# Substitutions in a minibinder against a Bradyrhizobium alpha/beta hydrolase

The surface covered by the binder on this Bradyrhizobium alpha/beta hydrolase consisted of a beta strand, largely hydrophobic helical faces beside it, and nearby loops. The 73-residue minibinder paired its first strand with the target strand and rested side chains against the helices.

Target sequence: MNHIAATDDLILVGHSSASPLVAELATKLPARAIIIVDGDIPPPHGRASPVRPVLHDFIRNLAGAEGMLPVWSRWFARDPQRAALIGLDILARDPLALAQFEDGLPTMRVDWFDDTIDLLRWDHIPAGFVQASPIYDHATTEALRRGWPVERLNGTHLHPTLCPDEMAGAILSLAHRLRQRS

Starting binder sequence: MHPPQVVPRDYDGYIVIISADGVYLLSRDGEVYRARVNERIPLSDDVVFYVAEDGSIHVESKRGDPVVIPRRR

Backbone model:
């Protein structure tokens, strides 16, 4: 049996709520590694919720009568401290950039956050973590407990949008380190 | 900063980034490309990736069944 270099070179990166999606994809593809950016670290297998319970309660309170959520960029309009940690105040200073970011966001219903993913075991897959904001201090602690390499950027949750070159550098650095662990 | 427009490129060693506002490819040279809806992106000789109009993520492999990750409609 020889190396599967072409199929072993895929690295999947999940920002924020995409973390359980990349864990799921990694169990279904021959992924070389995953990287989680400023998101919760899913359990090693079993049921993964889209968000932690406190955020789920917050989301339920945002929904209108028909269960539709406002666009994600408006979720934190009444919480300027959280908006700043997320980086929405910085993004909003550039209306074109904000509009481009919003154009990529899905229209969401509150019941999306009741859905769970039943993960196959994925904790054998090499993984790394990028902490972009203080919001995910708890995830950094978990990544370190699992022995993952960690990059800290000391920015905001929207660092990938606001500082894409620095984010790309951190991702490439972790990808290089993770590729060395075969 | 604007994502680059579609440019032909070498997909070998690409990193796929899934975010709330889109899916991006990051090359080993640091170039970032934002995937368009329904654009079929070869990640390797054996794997094709795309984002459908409803936001679902599709992965097709020559060696296995297709994978669909729904995003809800």

All structures and changes in binding described here were predicted, and none was measured. Each mutant was made from the working design, the best binder up to that point. Substitutions always refer to the binder, and target residues are labelled as such.

## Gly13Arg + Ile15Leu + Val16Leu + Asp21Phe

Binder Gly13 grazed target Asp9 and Arg179, Ile15 contacted target Ile11 and Ile171, Val16 paired with the target strand, and Asp21 lay against target Phe101 and Gly104. Set against the starting design, this mutant showed inferior predicted binding. Phe21 reached a broader patch, but Leu15 lost target Ile171 and the binder shifted, perhaps to accommodate the ring.

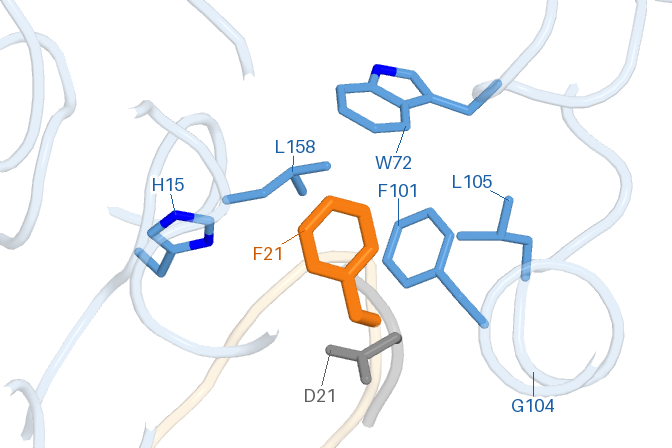
Asp21Phe near target His15, Trp72 and Phe101, with the old side chain gray, the new one orange and target residues blue. The close-ups each come from a single predicted structure, whose polar contacts are dashed; some don't hold up in repeat predictions, and the text doesn't count them.

## Val16Trp + Ala20Asn + Asp46Ala + Arg72His

Binder Val16 made backbone hydrogen bonds to target Ile11 and Val13. In the binder's loops, Ala20 skimmed target residues 104–106, Asp46 had no steady contact, and Arg72 met target Trp112. Binding was expected to decrease sharply. No complex could be modelled reliably; a bulky tryptophan in the paired strand was one possible cause.

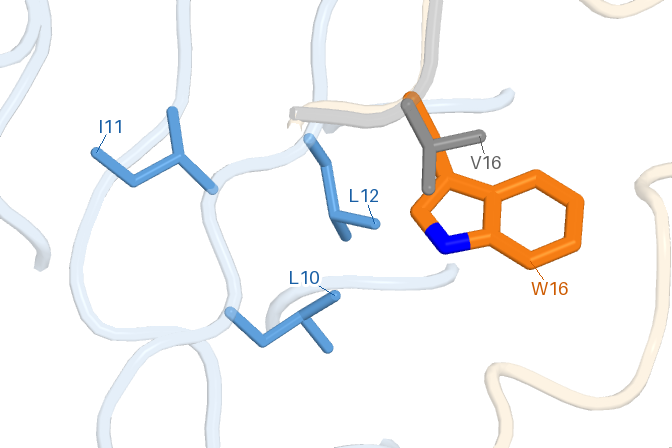
Val16Trp beside target Leu10, Ile11 and Leu12.

## Ile15Val + Ser19Asn + Asp21Gln + Ile69Val

Binder Ile15 touched target Ile11 and Ile171, Ser19 hydrogen-bonded to target His15, Asp21 met target Phe101 and Gly104, and Ile69 contacted target Glu24 and Leu25. These substitutions likely made a far looser binder. Gln21 gained a hydrogen bond to the backbone of target Phe101, but sparse packing by Val15 and the lost bond at position 19 may have outweighed it.

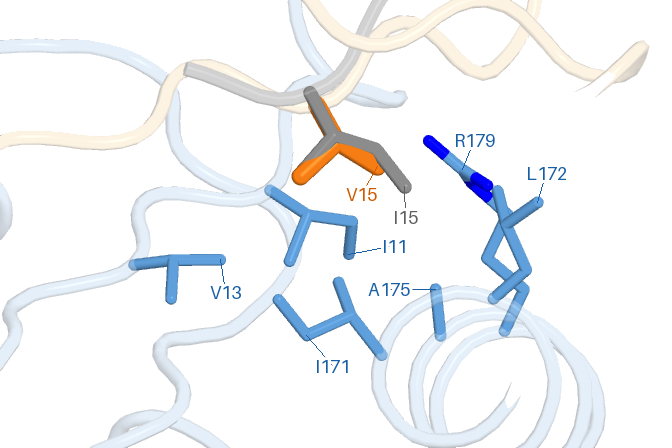
Ile15Val near target Ile11, Val13 and Ile171.

## Asp21Ile

Binder Asp21, in the loop after the first strand, rested on target Phe101 and Gly104. Compared with the working design, the mutant had inferior computed binding. Ile21 kept only target Phe101, and binder Ser19 lost its hydrogen bond. The branched side chain may have disturbed the loop, and a new salt bridge from binder Arg28 to target Asp9 did not compensate.

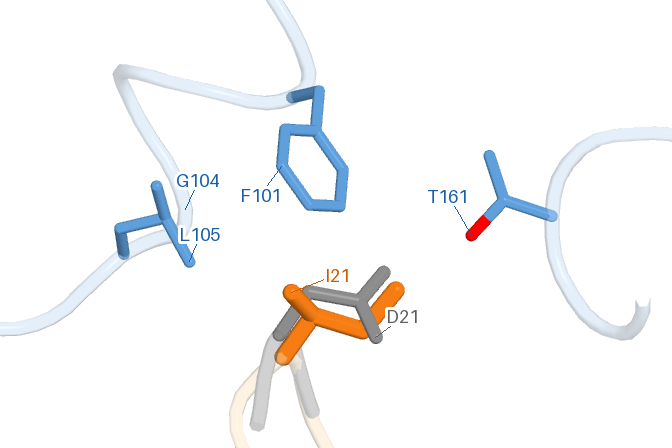
Asp21Ile near target Phe101, Gly104 and Leu105.

## Asp21Glu + Leu26Phe + Ser44Ala + Arg63Glu

Binder Asp21 adjoined target Phe101, and second-strand Leu26 nestled against target Ala168, Ile171 and Leu172. Binder Ser44 and Arg63 brushed the target's N-terminal segment. With these substitutions, binding was expected to fall steeply. The binder's placement became uncertain, possibly through crowding at position 21 or 26.

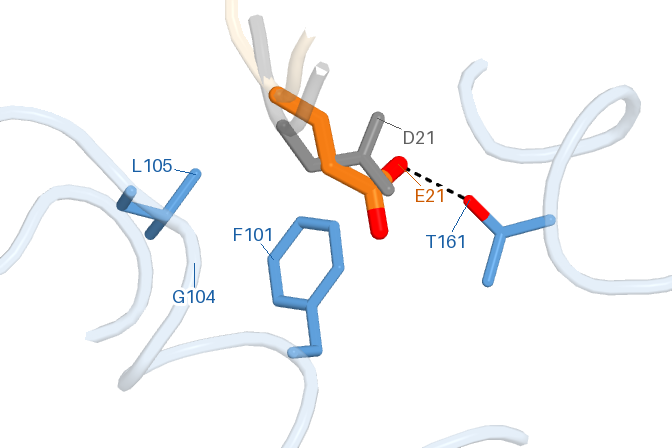
Asp21Glu near target Phe101, Gly104 and Thr161.

## Arg63Met

Binder loop residue Arg63 only grazed target Ile4. Arg63Met likely made the binder neither tighter nor looser. Methionine found no lasting contact, suggesting that this position contributed little.

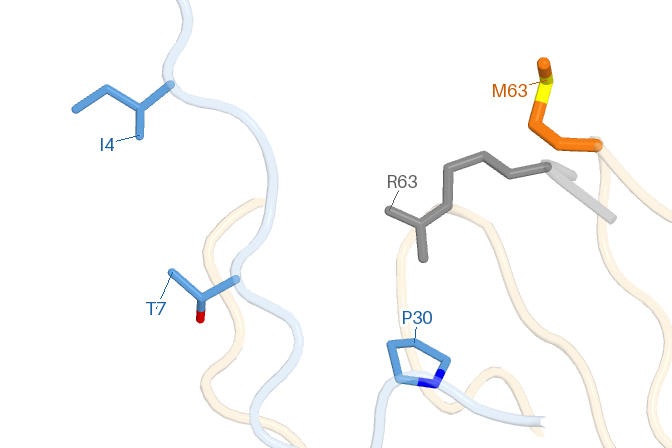
Arg63Met near target Ile4, Thr7 and Pro30.

## Tyr14Lys

Binder Tyr14, just before the first strand, lightly touched target Asp9, Leu10 and Ile11. Against the working design, the mutant's predicted binding was superior. Lys14 lay against target Asp9 and formed a backbone hydrogen bond with target Ile11, while binder Ile69 gained target Leu21. Longer strand pairing and a positive charge near an acidic residue probably helped. This mutant became the working design.

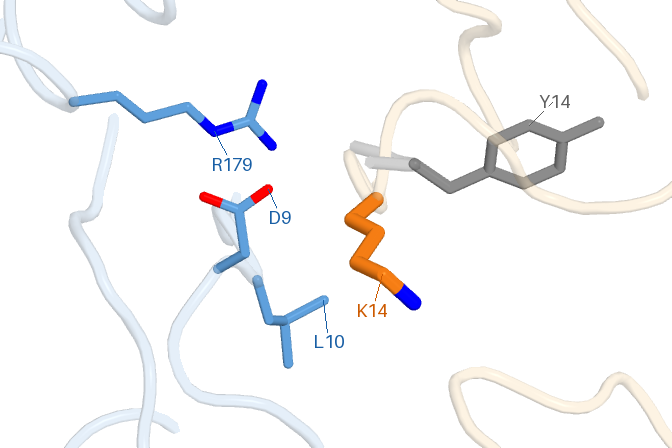
Tyr14Lys beside target Asp9, Leu10 and Arg179.

## Pro70Arg

Pro70, in the binder's tail, made marginal contact with target Leu21. Binding was expected to stay level with the working design. Arginine found no steady partner and presumably faced solvent.

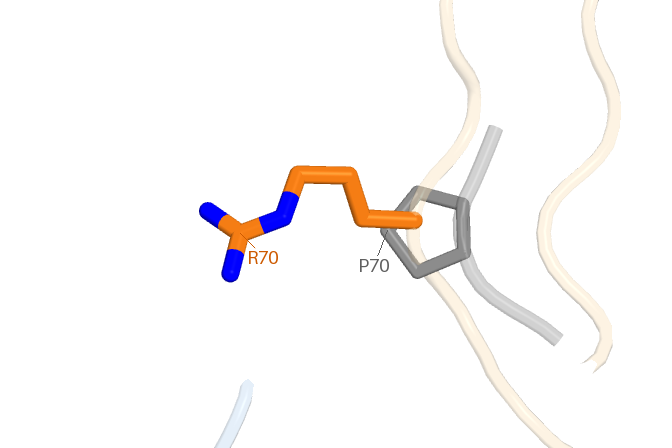
Pro70Arg, with no target residue close enough to be drawn.

## Arg73Ala

The binder's terminal Arg73 skimmed target Asp115. Arg73Ala likely left the binder neither tighter nor looser. Alanine made only glancing contacts, including target Trp112 and Phe113, so neither side chain seemed to anchor the tail.

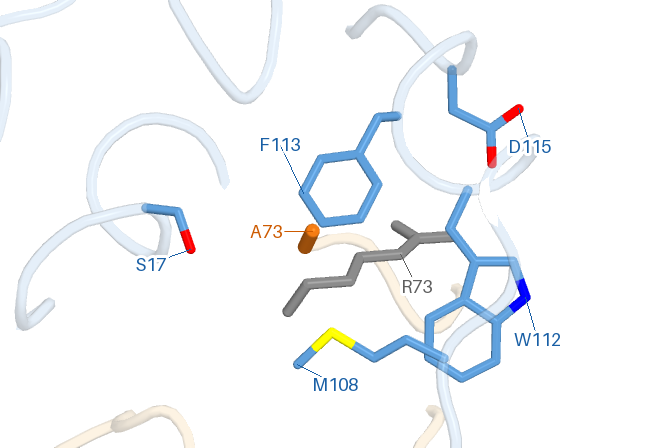
Arg73Ala near target Trp112, Phe113 and Asp115.

## Gly13Thr + Val16Tyr + Asp21Thr + Val47Ile

The backbone of binder Gly13 now hydrogen-bonded to target Arg179. Binder Val16 paired with the target strand, Asp21 met target Phe101 and Gly104, and Val47 lacked a steady contact. Modelled binding was far inferior to that of the working design. Thr13, Tyr16 and Ile47 all added packing, but the binder moved and lost the bond to target Arg179, suggesting that the extra bulk spoiled the overall fit.

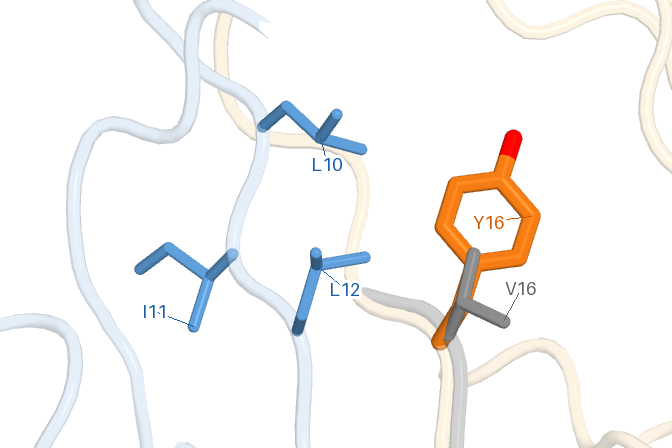
Val16Tyr beside target Leu10, Ile11 and Leu12.

## Val16Met + Ile17Trp + Gly30Met + Arg72Phe

Binder Val16 paired with the target strand and Ile17 contacted target Val13; Gly30 grazed target Ala168 and Leu172, and Arg72 grazed target Ser17 and Pro50. Binding was expected to decrease. All the new side chains added contacts, with Trp17 reaching target Val37, Pro160 and Met167, while binder Asp21 lost target Gly104. The contacts did not readily explain the decline.

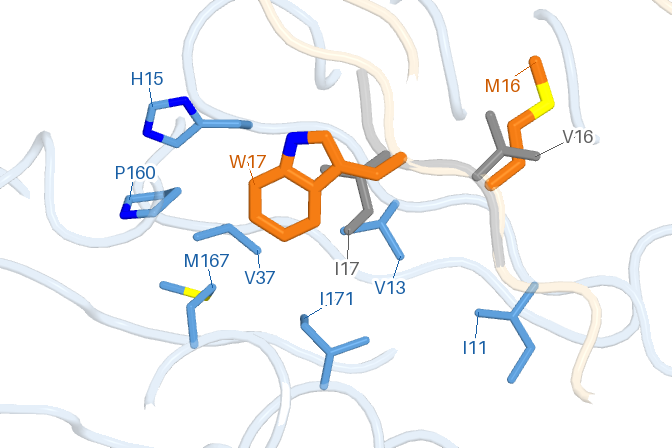
Ile17Trp + Val16Met near target Val13, His15, Pro160 and Met167.

## Gly22His + Leu26Ile + Gly30Phe + Ile69Arg

Binder Gly22 and Gly30 made only faint contacts, whereas Leu26 lay on target Ala168, Ile171 and Leu172, and Ile69 on target Leu21, Glu24 and Leu25. The substitutions likely produced a looser binder. In a shifted complex, Ile26 kept only target Ala168, and Arg69 formed a salt bridge with target Asp115. That bridge may have been a poor exchange for the original helix packing.

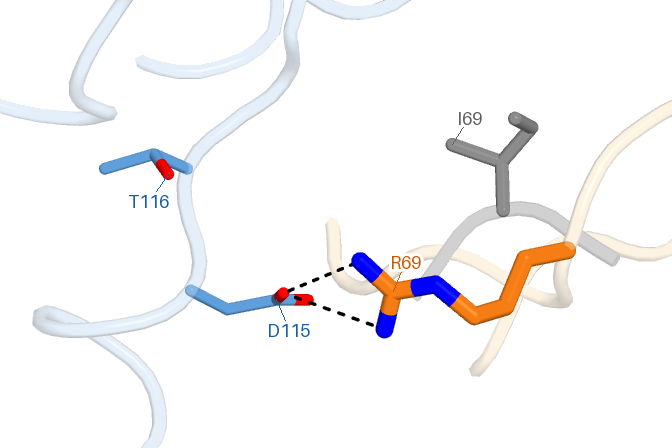
Ile69Arg near target Asp115 and Thr116, with the old binder superimposed on the new pose.

## Ile18Gly

Binder Ile18 made backbone hydrogen bonds to target Val13 and His15, and its side chain met target Ala18 and Val22. Set against the working design, the mutant showed far inferior predicted binding. No dependable complex emerged. Glycine probably removed a hydrophobic anchor and made the pairing strand more flexible.

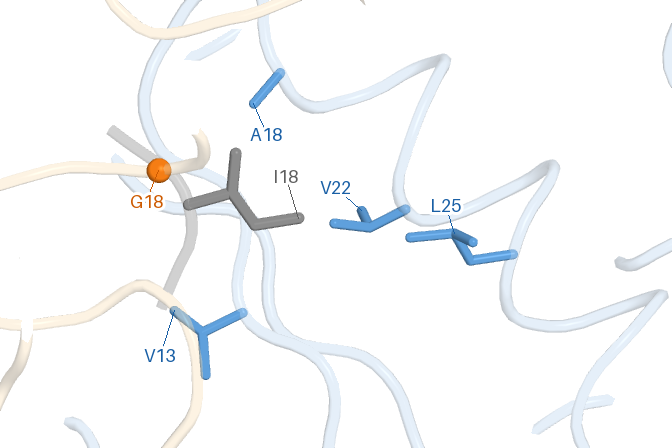
Ile18Gly near target Val13, Ala18 and Val22.

## Ile18Val + Ser19Glu + Ser61Phe + Arg71Tyr

Binder Ile18 contacted target Ala18 and Val22, Ser19 hydrogen-bonded to target His15, Ser61 had no steady partner, and Arg71 touched target Pro106. Binding was expected to increase relative to the working design.

Val18 preserved the strand pairing and added target Leu21. Glu19 kept the hydrogen bond while packing against target His15 and Pro160. Phe61 and the unchanged binder Val47 both met target Leu29, and Tyr71 stayed on target Pro106. The gain probably came from adding packing while preserving existing bonds, although no single substitution could be credited. All four were carried forward.

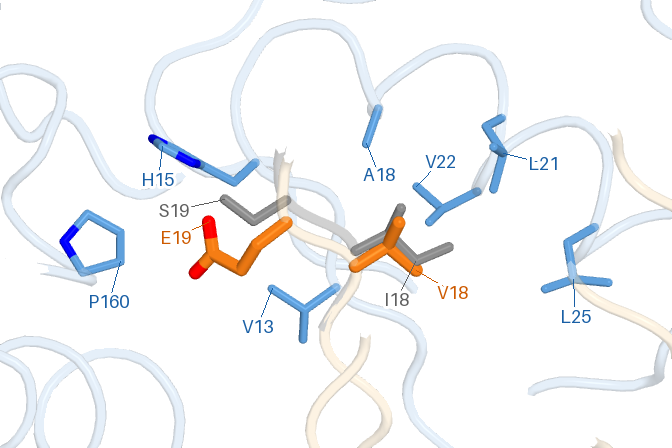
Ile18Val + Ser19Glu near target His15, Leu21, Val22 and Pro160.

## Val47Ile

Val47, in the binder's fifth strand, rested on target Leu29. Val47Ile likely made the binder neither tighter nor looser. Ile47 only brushed target Ile4, Thr7 and Leu29, and binder Ile17 lost target Ile171, changes that the interface apparently tolerated.

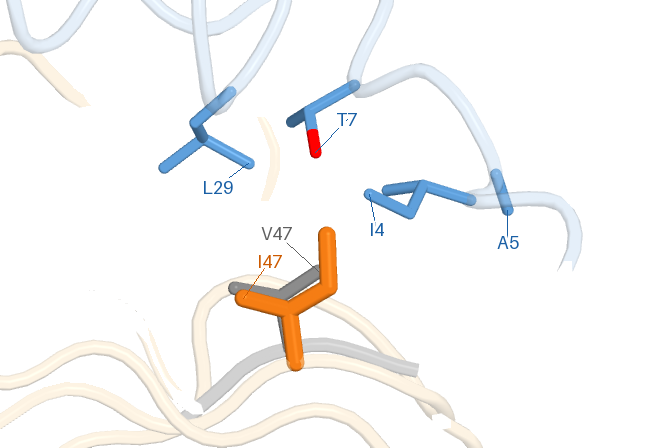
Val47Ile near target Ile4, Thr7 and Leu29.

## Lys14Gln

Binder Lys14 lay against target Asp9 and paired with the backbone of target Ile11. The mutant's computed binding was far inferior to the working design's. Gln14 made backbone bonds to both residues, but binder Gly13 lost target Arg179 and binder Val47 lost target Leu29. Backbone pairing alone thus seemed insufficient; lysine's charge may have mattered, although no salt bridge was seen.

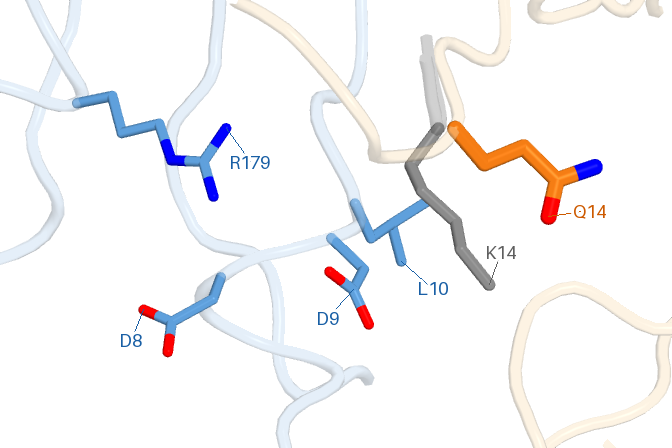
Lys14Gln near target Asp8, Asp9 and Arg179.

## Val18Gln + Ala20Ser + Asp21Gln + Ser44Lys

Binder Val18 sat against target Ala18, Leu21 and Val22, Ala20 and Asp21 bordered target Gly104, and Ser44 had no stable contact. Binding was expected to decrease greatly. The binder could not be placed with confidence. A polar amide at hydrophobic position 18 was a plausible cause, as was the loss of Asp21.

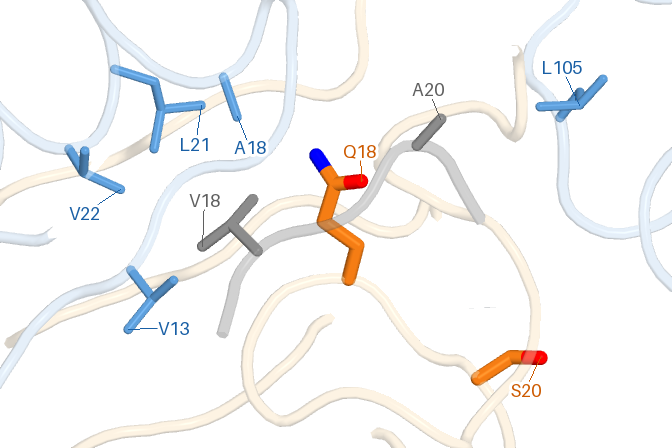
Val18Gln + Ala20Ser, overlaid on the earlier design's pose, near target Ala18, Val22 and Leu105.

## Asp21Val

Binder Asp21 still contacted target Phe101 and Gly104. Asp21Val likely made a much looser binder. The complex shifted, bringing Val21 onto target Leu105 and Pro106 and binder Asp12 close to the like-charged target Asp9. Binder Gly13, Glu19 and Val59 each lost a contact. The short, charged aspartate may have supported a loop geometry that none of its replacements reproduced.

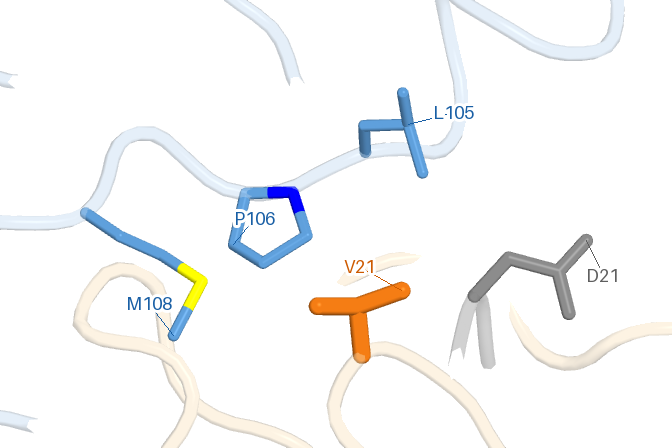
Asp21Val near target Leu105, Pro106 and Met108, with the old binder superimposed on the new pose.

## Tyr14Lys + Ile18Val + Ser19Glu + Ser61Phe + Arg71Tyr

The best design carried these five substitutions and was predicted to bind far better than the starting design.

Final binder sequence: MHPPQVVPRDYDGKIVIVEADGVYLLSRDGEVYRARVNERIPLSDDVVFYVAEDGSIHVEFKRGDPVVIPYRR

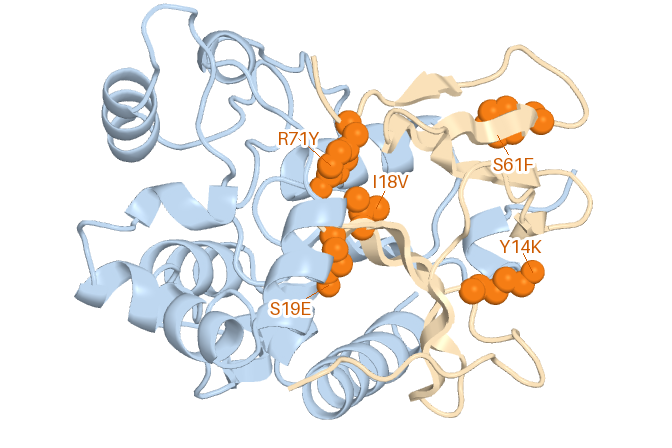
The final complex, with the target pale blue, the binder pale orange and side chains that differ from the start as orange spheres.

The predictions favored an interface built on backbone pairing of binder positions 14, 16 and 18 with target Ile11, Val13 and His15. Along this binder segment they favored lysine at 14, moderately sized aliphatic side chains at 15–18, a hydrogen-bonding partner for target His15 at 19, and aspartate at 21. Hydrophobic packing flanked the strand: binder Leu26 covered the helix around target Ile171, binder Ile69 met target Leu21 and Leu25, and binder Val59 and Phe61 met target Leu29.

The predictions most directly disfavored glutamine at binder position 14, glycine at 18, and isoleucine or valine at 21. Bulky residues at 16 and 17 and replacements of Leu26 or Ile69 also fared poorly, though only in combinations, whereas the substitutions tried alone at 47, 63, 70 and 73 made little difference. Added contacts did not improve predicted binding when they came with a displaced binder.